Fitting a nanobody to an abasic site processing protein

A surface that mixes hydrophobic side chains with amides and charges poses a double problem: a binder must cover the former without stripping water from the latter and leaving them unpaired. The site considered here, on the abasic site processing protein from Spirochaetota, is such a surface.

Target sequence: MCFSMTLTNFIDYAEKHYNQINLISEALLKPHYYINAFTNPLHPVVIRQENEEILTLLQWGLIPAWTPNKTKAEELKLMTLNARAETLLEKPSFKESFKKRRCLIPADGFFEWREYNGKKYPYYITLKSKRTFSFAGIWDLWTDPETGEEIKTFSLITTEANKIMEQIHNTKKRMPVILNCENEKEWMLLGNKELLRPYDENDMTAYTISKDITKKGIDLDSPEIIRQFDYEELPEFNP

Starting nanobody: QVQLQESGGGLVQAGGSLRLSCAASGNISSDYISGWYRQAPGKEREFVAAIAFFDFTRYADSVKGRFTISRDNAKNTVYLQMNSLKPEDTAVYYCASDDFEYWGQGTQVTVSS

A model of the two together, with the target as the first chain:
């Protein structure tokens, strides 16, 4: 499951999507070296509204529009961080958003953990061919019935792991859905479920990073988070 | 398939403590979200606590400071330590794992006044 990612060069992403951008706070455009789903963070997301694609802030952790109150909304946000491509149409939380409210989630890398001899080893994963890319997502708009506050929220779509990711995420063998530039428009407009397939492992790069990322007091807003750190005990991947 | 089995429920007086356990039959790693929900008679199931990767925790407001969620990955077990129990904590307690894909059958907790 993908619960953490980076967006360290938002300007690179914005330049590739310049016809789709509404300006957002410059404070949210600074490099982010560890975006943690469990905090339900605000993140720039490309959505389609009124026949336009716009880049705006959404909260990670989808709150379905039918959610009856804030207490239930807070509970659902933990259950909706990821949406499995295989079951999108079966889940009450996801099916309407899949049909009507698809999105692109900007990133330039993500994290996964490899289990080996009872220990967990963190990897940072990026693409070879491009600095920034889009995850496939779905979104919804929830209105708090007590306050009238409107909250836009998203879920990140996952799929089965490819050959490299099944060796990294070896416990669950899942990966986020990454879209090539050609598929972004088709996803947003048509929602072709065939696009929700594992990305080409030959265009992926992964390396280990320090286990210290999990320690209390670590500055998660530091480029040191994604610095390579080798572990001699780890076996190499099979081709 | 993960199969979940809750244990540790029972009858306790108000102010008392119980520790619930949720044992998993499959190999569950610490990269799953696991949690506890409860359902009192005639009420909807409600959230109690969750534990996620890196041991991030979240609690319902009604149990903050009284309940503690934890897990032991070597034993594939999630725990709920319930202290300072109140009659309104009376419910069937369910554990969930694998990002809420799998649910146990529940264990009864009854708090007498």
């Amino acid at each position: 499951m993908c619960f953490s990612m980076t967006l360290t060069n938002f300007i690179d992403y914005a330049e590739k999507h310049y016809n789709q951008i509404n300006l957002i706070s410059e404070a949210l455009l600074k490099p982010h070296y560890y975006i943690n789903a469990f905090t339900n963070p605000l993140h720039p997301v490309v959505i389609r509204q009124e026949n336009e694609e716009i880049l705006t802030l959404l909260q990670w952790g989808l709150i379905p529009a039918w959610t009856p109150n804030k207490t239930k909304a807070e509970e659902l946000k933990l259950m909706t961080l990821n949406a499995r491509a295989e079951t999108l149409l079966e889940k009450p939380s996801f099916k309407e958003s899949f049909k009507k409210r698809r999105c692109l989630i900007p990133a330039d890398g993500f994290f996964e953990w490899r289990e080996y001899n009872g220990k967990k080893y963190p990897y940072y994963i990026t693409l070879k061919s491009k600095r920034t890319f889009s995850f496939a997502g779905i979104w919804d708009l929830w209105t708090d019935p007590e306050t009238g506050e409107e909250i836009k929220t998203f879920s990140l779509i996952t799929t089965e792991a490819n050959k490299i990711m099944e060796q990294i995420h070896n416990t669950k063998k899942r990966m986020p859905v990454i879209l090539n530039c050609e598929n972004e428009k088709e996803w947003m407009l048509l929602g072709n479920k065939e696009l929700l397939r594992p990305y080409d492992e030959n265009d992926m790069t992964a390396y280990t990073i320090s286990k210290d990322i999990t320690k209390k007091g670590i500055d998660l807003d530091s480029p040191e988070i994604i610095r390579q750190f080798d572990y001699e005990e780890l076996p190499e991947f099979n081709p | 398939q993960v199969q979940l089995q809750e244990s540790g429920g029972g009858l306790v007086q108000a102010g008392g403590s119980l520790r619930l356990s949720c044992a998993a039959s499959g190999n569950i790693s610490s990269d799953y979200i696991s949690g506890w929900y409860r359902q009192a008679p005639g009420k909807e199931r409600e959230f109690v606590a969750a534990i996620a990767f890196f041991d991030f925790t979240r609690y319902a407001d009604s149990v903050k400071g009284r309940f503690t969620i934890s897990r032991d990955n070597a034993k594939n077990t999630v725990y709920l330590q319930m202290n300072s129990l109140k009659p309104e904590d009376t419910a069937v307690y369910y554990c969930a794992s694998d990002d809420f894909e799998y649910w146990g059958q529940g264990t009864q907790v009854t708090v007498s006044s």

All structures and binding outcomes are computed predictions, unsupported by experiment. Numbering is sequential along each chain, following no antibody scheme, and residues belong to the nanobody unless assigned to the target. Each mutant is compared with the baseline, the best design so far.

1. Should tryptophan in place of Asp99 and isoleucine in place of Phe100 be adopted, the target is predicted to be held more weakly. In CDR3, Trp99 keeps target Met1 and Phe3 and adds target Met79, Leu81 and Asn82, while Ile100 retains target Met79 but loses target Leu78. Wider contact evidently guarantees no improvement, although neither edit can be blamed alone.

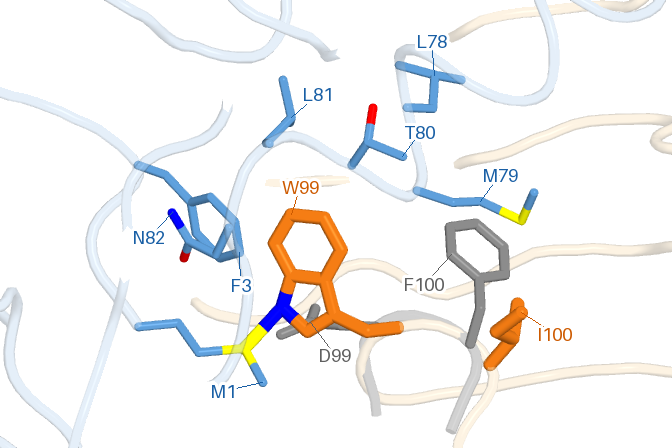
Tryptophan in place of Asp99 and isoleucine in place of Phe100, with old side chains gray, new ones orange, and target residues including Phe3, Leu78 and Met79 blue. In every panel, a dashed line is a polar contact in that particular model; the discussion ignores those that don't recur across predictions.

2. Against the baseline, the mutant with leucine in place of Phe56 and lysine in place of Arg58 wins on predicted affinity. Leu56 leaves target Asn36 but stays against target Phe38. Lys58 preserves the arginine's contact with target Leu78 and hydrogen bond to target Asn40, and now also lies against target Phe38 and bonds to its backbone. That added bond may help, but the two CDR2 edits are tested together, and both are carried forward.

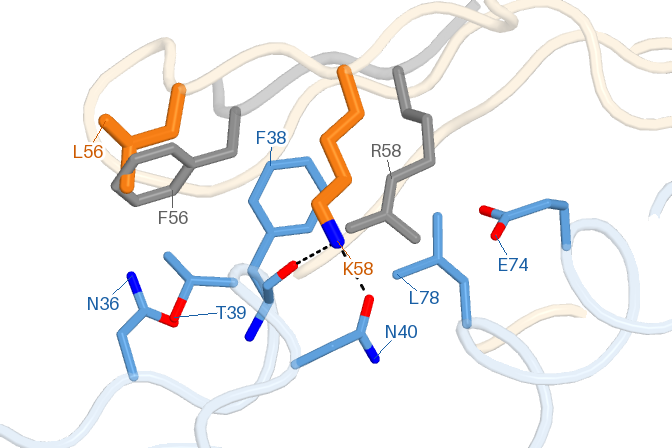
Leucine in place of Phe56 and lysine in place of Arg58, with target Asn36, Phe38 and Asn40.

3. With isoleucine in place of Ala50, predicted recognition of the target is far poorer. The alanine's methyl group, in CDR2, rests against target Phe38, whereas the mutant yields no reliable bound structure. A branched side chain probably finds too little room there.

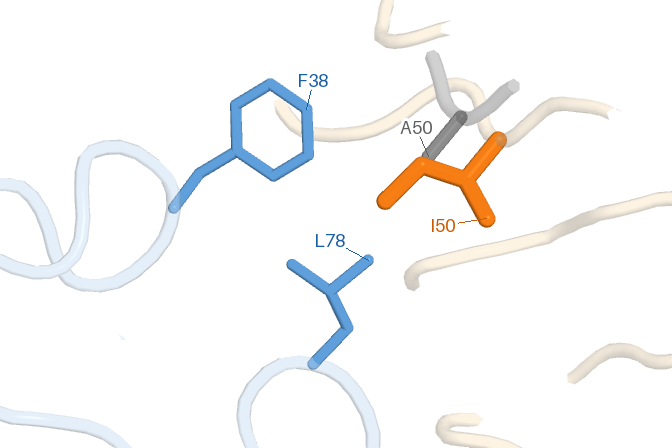
Isoleucine in place of Ala50, with target Phe38 and Leu78.

4. Should tyrosine in place of Ser30 and methionine in place of Ala52 be adopted, far weaker binding is expected. In the baseline, Ser30 of CDR1 grazes target Lys120, and Ala52 of CDR2 meets target Phe38. The mutant cannot be placed with confidence, so crowding by either larger residue remains a conjecture.

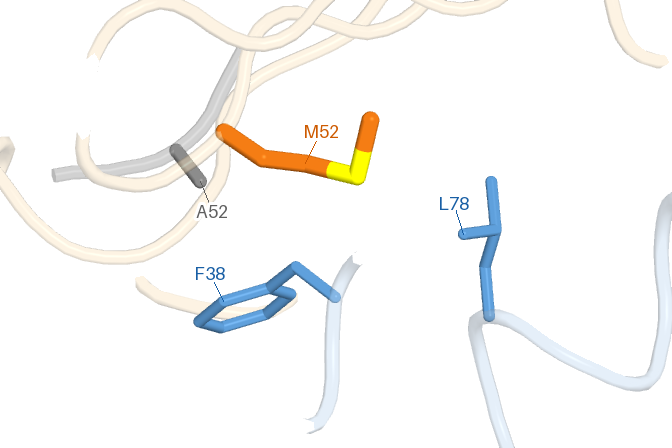
Methionine in place of Ala52, with target Phe38 and Leu78.

5. Against the baseline, leucine in place of Ala52 loses on computed affinity. It keeps target Phe38 and reaches target Leu78, but Ala50 parts from target Phe38, Phe54 from target Tyr34, and Tyr37 from target Glu75. The added hydrophobic bulk seems to gain its contact at the expense of others.

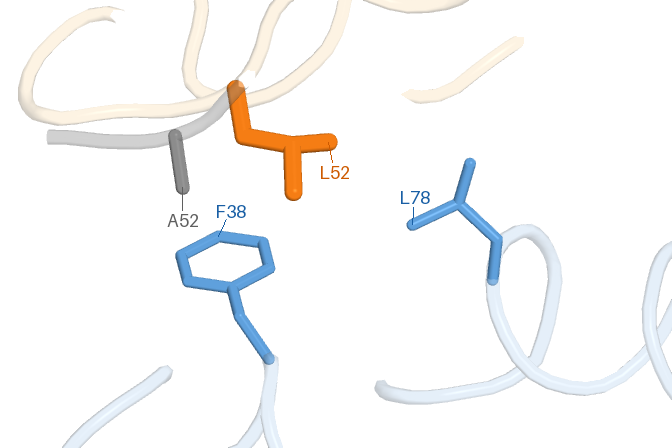
Leucine in place of Ala52, with target Phe38 and Leu78.

6. With aspartate in place of Glu101, modelled recognition is better, and the edit joins the baseline. The CDR3 glutamate only brushes target Arg84, whereas the aspartate forms a salt bridge with target Lys91. Since the charge is unchanged, the gain plausibly comes from where the shorter side chain puts its carboxylate.

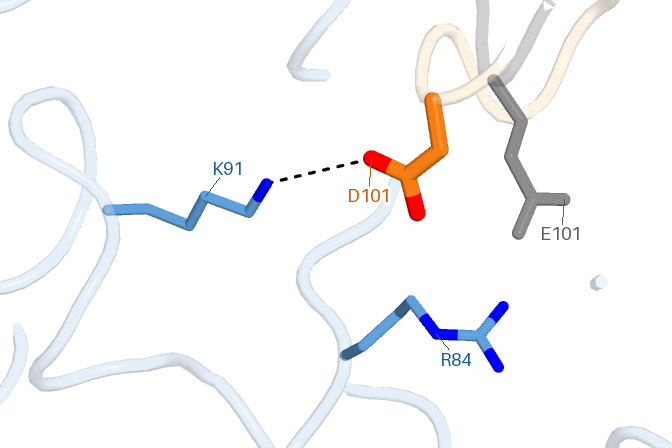
Aspartate in place of Glu101, with target Arg84 and Lys91.

7. Should leucine be adopted in place of Tyr32, the predicted hold on the target weakens. The CDR1 tyrosine lies against target Phe3 and Trp113 and hydrogen-bonds to target Tyr34 and Asn36. Leucine touches target Phe3 and Lys172 but makes neither bond, and the salt bridge to that lysine passes from Asp31 to Asp101. The position appears to benefit from both ring and hydroxyl.

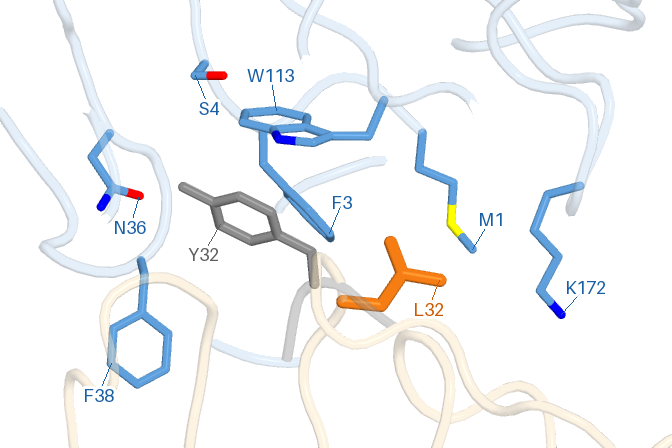
Leucine in place of Tyr32, with target Phe3, Asn36, Trp113 and Lys172.

8. Against the baseline, valine in place of Phe54 loses on predicted affinity. The CDR2 ring spans target Tyr34, Trp113, Ile213 and Thr214, of which valine keeps Trp113 and Thr214. Tyr32 also trades its bond to target Asn36 for bonds to target Glu112 and His169. Valine may be too small, or the cost may lie in this rearrangement.

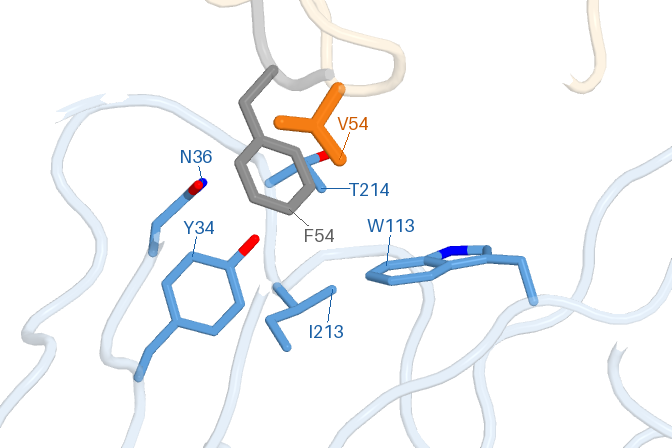
Valine in place of Phe54, with target Tyr34, Trp113, Ile213 and Thr214.

9. With tyrosine in place of Ala50, computed recognition is far poorer. Alanine's contact with target Phe38 gives way to a model with no dependable binding mode. Aromatic rings can stack favorably, but only given space, which seems lacking here.

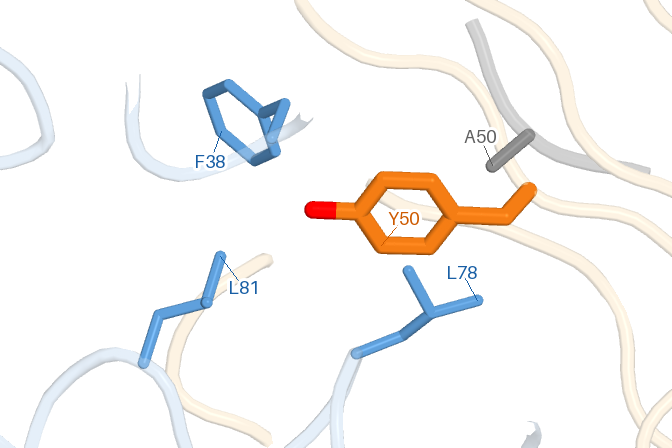
Tyrosine in place of Ala50, with target Phe38, Leu78 and Leu81.

10. Should glycine be adopted in place of Ala50, the target is expected to be held far more weakly. Glycine scarcely reaches target Phe38, and although some contacts form elsewhere, Tyr32 loses its bond to target Asn36 and Asp31 its bridge to target Lys172. Removing the methyl may leave a cavity or loosen the backbone, so smallness alone seems insufficient.

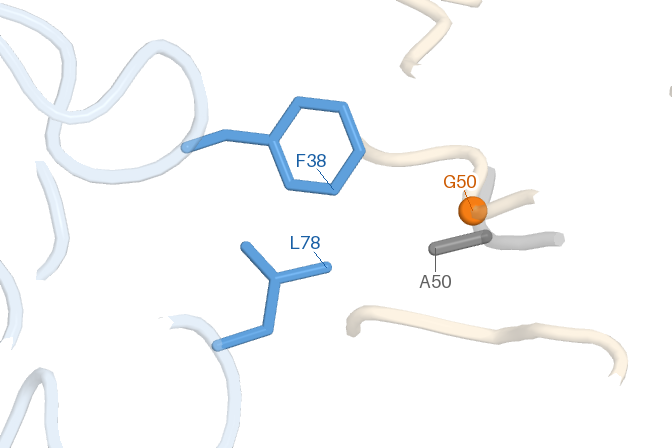
Glycine in place of Ala50, with target Phe38 and Leu78.

11. Against the baseline, aspartate in place of Ala52 wins on modelled affinity and is carried forward. It remains against target Phe38 and adds a hydrogen bond to target Asn36, which neither alanine's nor leucine's side chain can offer. A short polar group thus appears to suit this boundary between ring and amide. Asp99 also gains a salt bridge to target Arg84, while contacts of Asn27, Phe54 and Phe100 with target Glu115, Trp113 and Leu78, respectively, lapse.

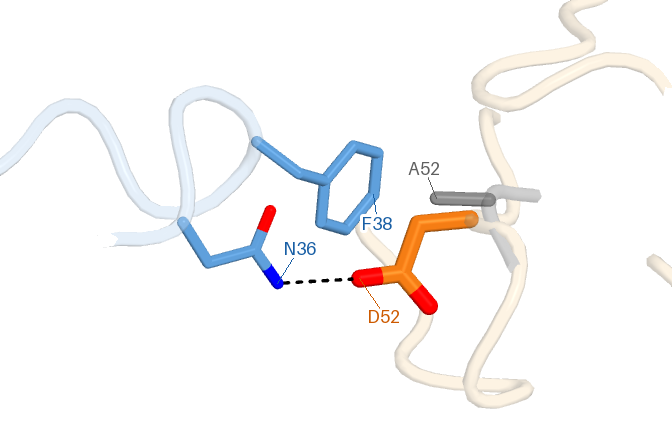
Aspartate in place of Ala52, with target Asn36 and Phe38.

12. With leucine in place of Ile51, predicted recognition is essentially intact, and the baseline stands. Either isomer at this CDR2 position only skims target Phe38, which may explain the indifference. Asn27 regains target Glu115, and Phe100 target Leu78, without evident benefit.

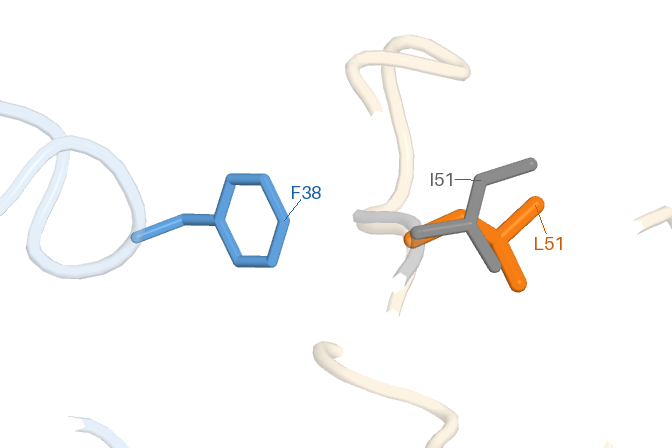
Leucine in place of Ile51, with target Phe38.

13. Should glycine in place of Tyr32 and lysine in place of Asp52 be adopted, weaker binding is predicted. Glycine makes no lasting contact where tyrosine both packs and bonds, and lysine keeps target Phe38 without bonding to target Asn36. That amide loses both partners, and Asp31 approaches the like charge of target Glu112. Either could be costly, and the edits' shares are unresolved.

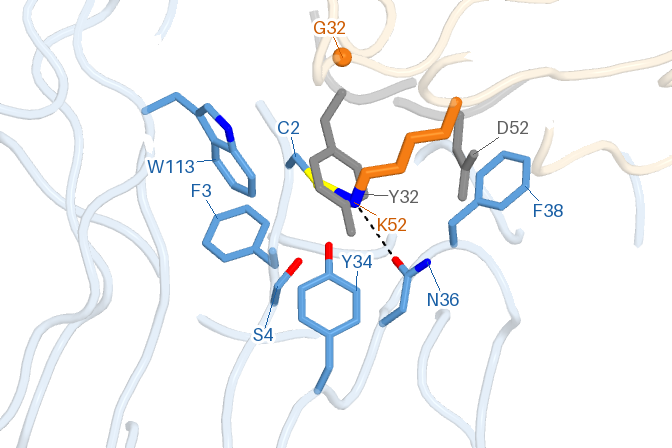
Glycine in place of Tyr32 and lysine in place of Asp52, with target Asn36, Phe38 and Trp113.

14. Against the baseline, the mutant with isoleucine in place of Phe54 and glycine in place of Asp55 roughly ties on predicted affinity and is not retained. Ile54 keeps target Thr214 but gives up target Tyr34, Ile213 and Leu220, while Phe100 recovers target Leu78. Neighboring position 55 has no persistent contact either way. Compensation between the edits cannot be judged from this pair.

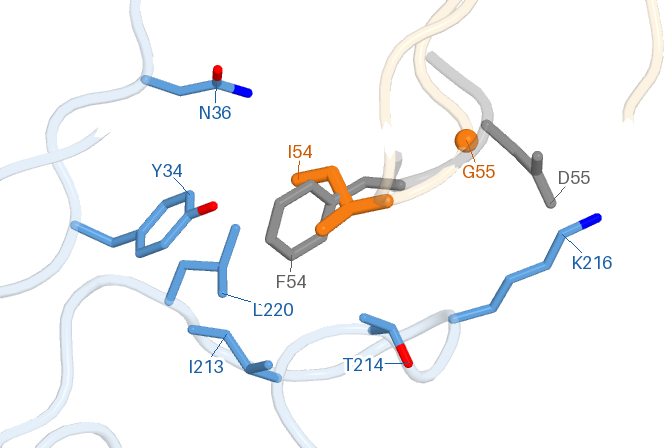
Isoleucine in place of Phe54 and glycine in place of Asp55, with target Tyr34, Ile213, Thr214 and Leu220.

15. With tryptophan in place of Ala50, modelled recognition is far poorer. No credible complex emerges once an indole replaces the methyl beside target Phe38. As with isoleucine and tyrosine, steric exclusion is the likely cause.

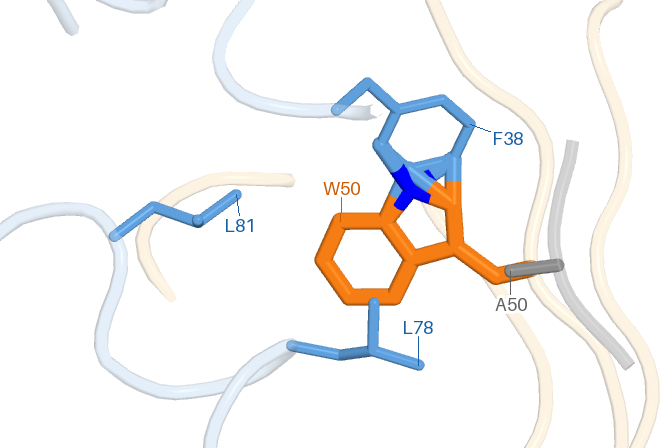
Tryptophan in place of Ala50, with target Phe38, Leu78 and Leu81.

16. Should threonine in place of Tyr32 and proline in place of Asp99 be adopted, a weaker hold is expected. Threonine sustains none of the tyrosine's contacts. Proline meets target Phe3 but forfeits the aspartate's contact with target Met1 and salt bridge to target Arg84. Bridges from Asp31 to target Lys172 and Asp101 to target Lys91 also disappear, suggesting a broad disturbance that either edit might cause.

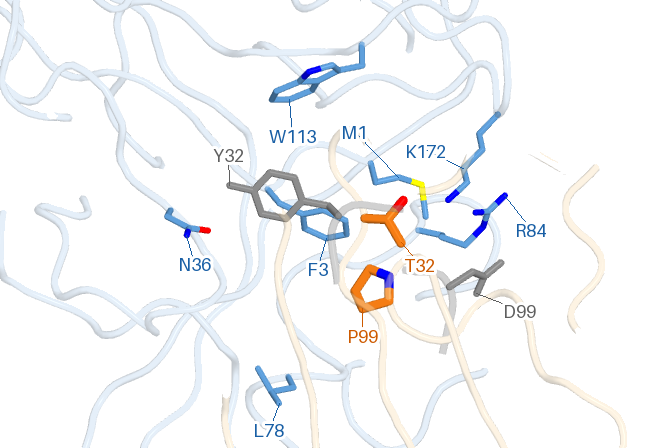
Threonine in place of Tyr32 and proline in place of Asp99, with target Phe3, Asn36, Arg84 and Trp113.

17. Against the baseline, isoleucine in place of Phe54 alone about ties on computed affinity and is not kept. Its contacts again shrink to target Thr214, so the earlier tie needs no help from Gly55. Phe53 picks up target Tyr34 and Phe100 target Leu78, perhaps in compensation. The contacts do not explain why valine, tested on an earlier baseline, fares worse.

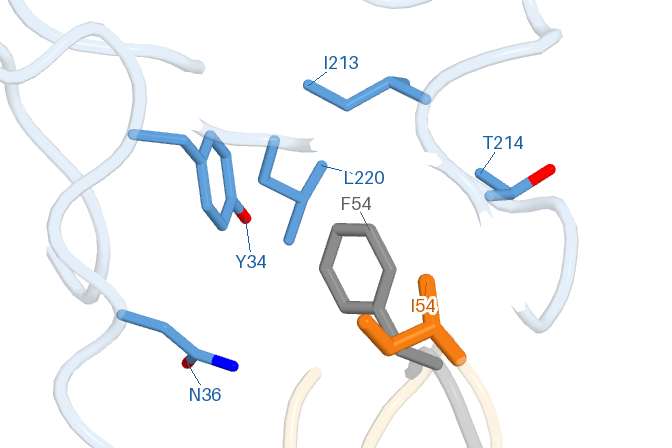
Isoleucine in place of Phe54, with target Tyr34, Ile213, Thr214 and Leu220.

The best design overall is mutant 11, which carries Asp52, Leu56, Lys58 and Asp101. Its interface is confidently modelled, and it is predicted to bind far better than the starting nanobody.

Final sequence: QVQLQESGGGLVQAGGSLRLSCAASGNISSDYISGWYRQAPGKEREFVAAIDFFDLTKYADSVKGRFTISRDNAKNTVYLQMNSLKPEDTAVYYCASDDFDYWGQGTQVTVSS

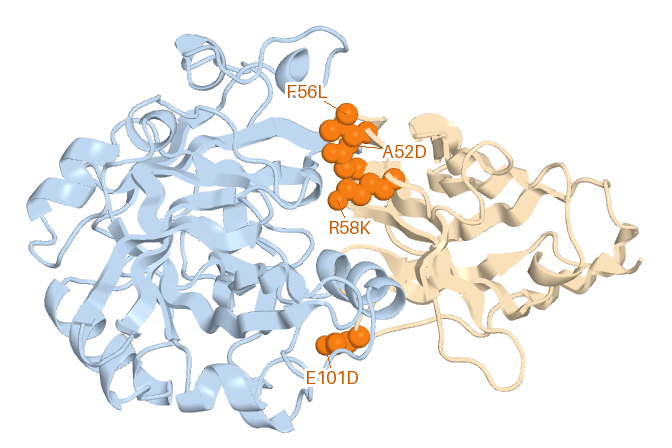
The final complex, with the target pale blue, the nanobody pale orange and side chains that differ from the start as orange spheres.

The predictions favor a close fit around target Phe38 and Asn36: alanine at position 50, a short hydrogen-bonding aspartate at 52, and leucine at 56 paired with lysine at 58. They favor tyrosine at 32, whose ring and hydroxyl serve aromatic and polar neighbors together, and a sizeable hydrophobic residue at 54, either phenylalanine or isoleucine. Aspartate is preferred to glutamate at 101, facing target Lys91. The final model also pairs Asp99 with target Arg84, and Asp31 and Asp98 with target Lys172, while Tyr37, Phe47, Phe100 and Trp103 cover the target helix bearing Leu78 and Met79, although none of these nanobody residues is tested alone.

The predictions argue most strongly against enlarging or removing the methyl at 50. They also disfavor hydrophobic bulk at 52, valine at 54 and loss of the tyrosine at 32. On this surface, they reward well-placed polar groups more than added bulk.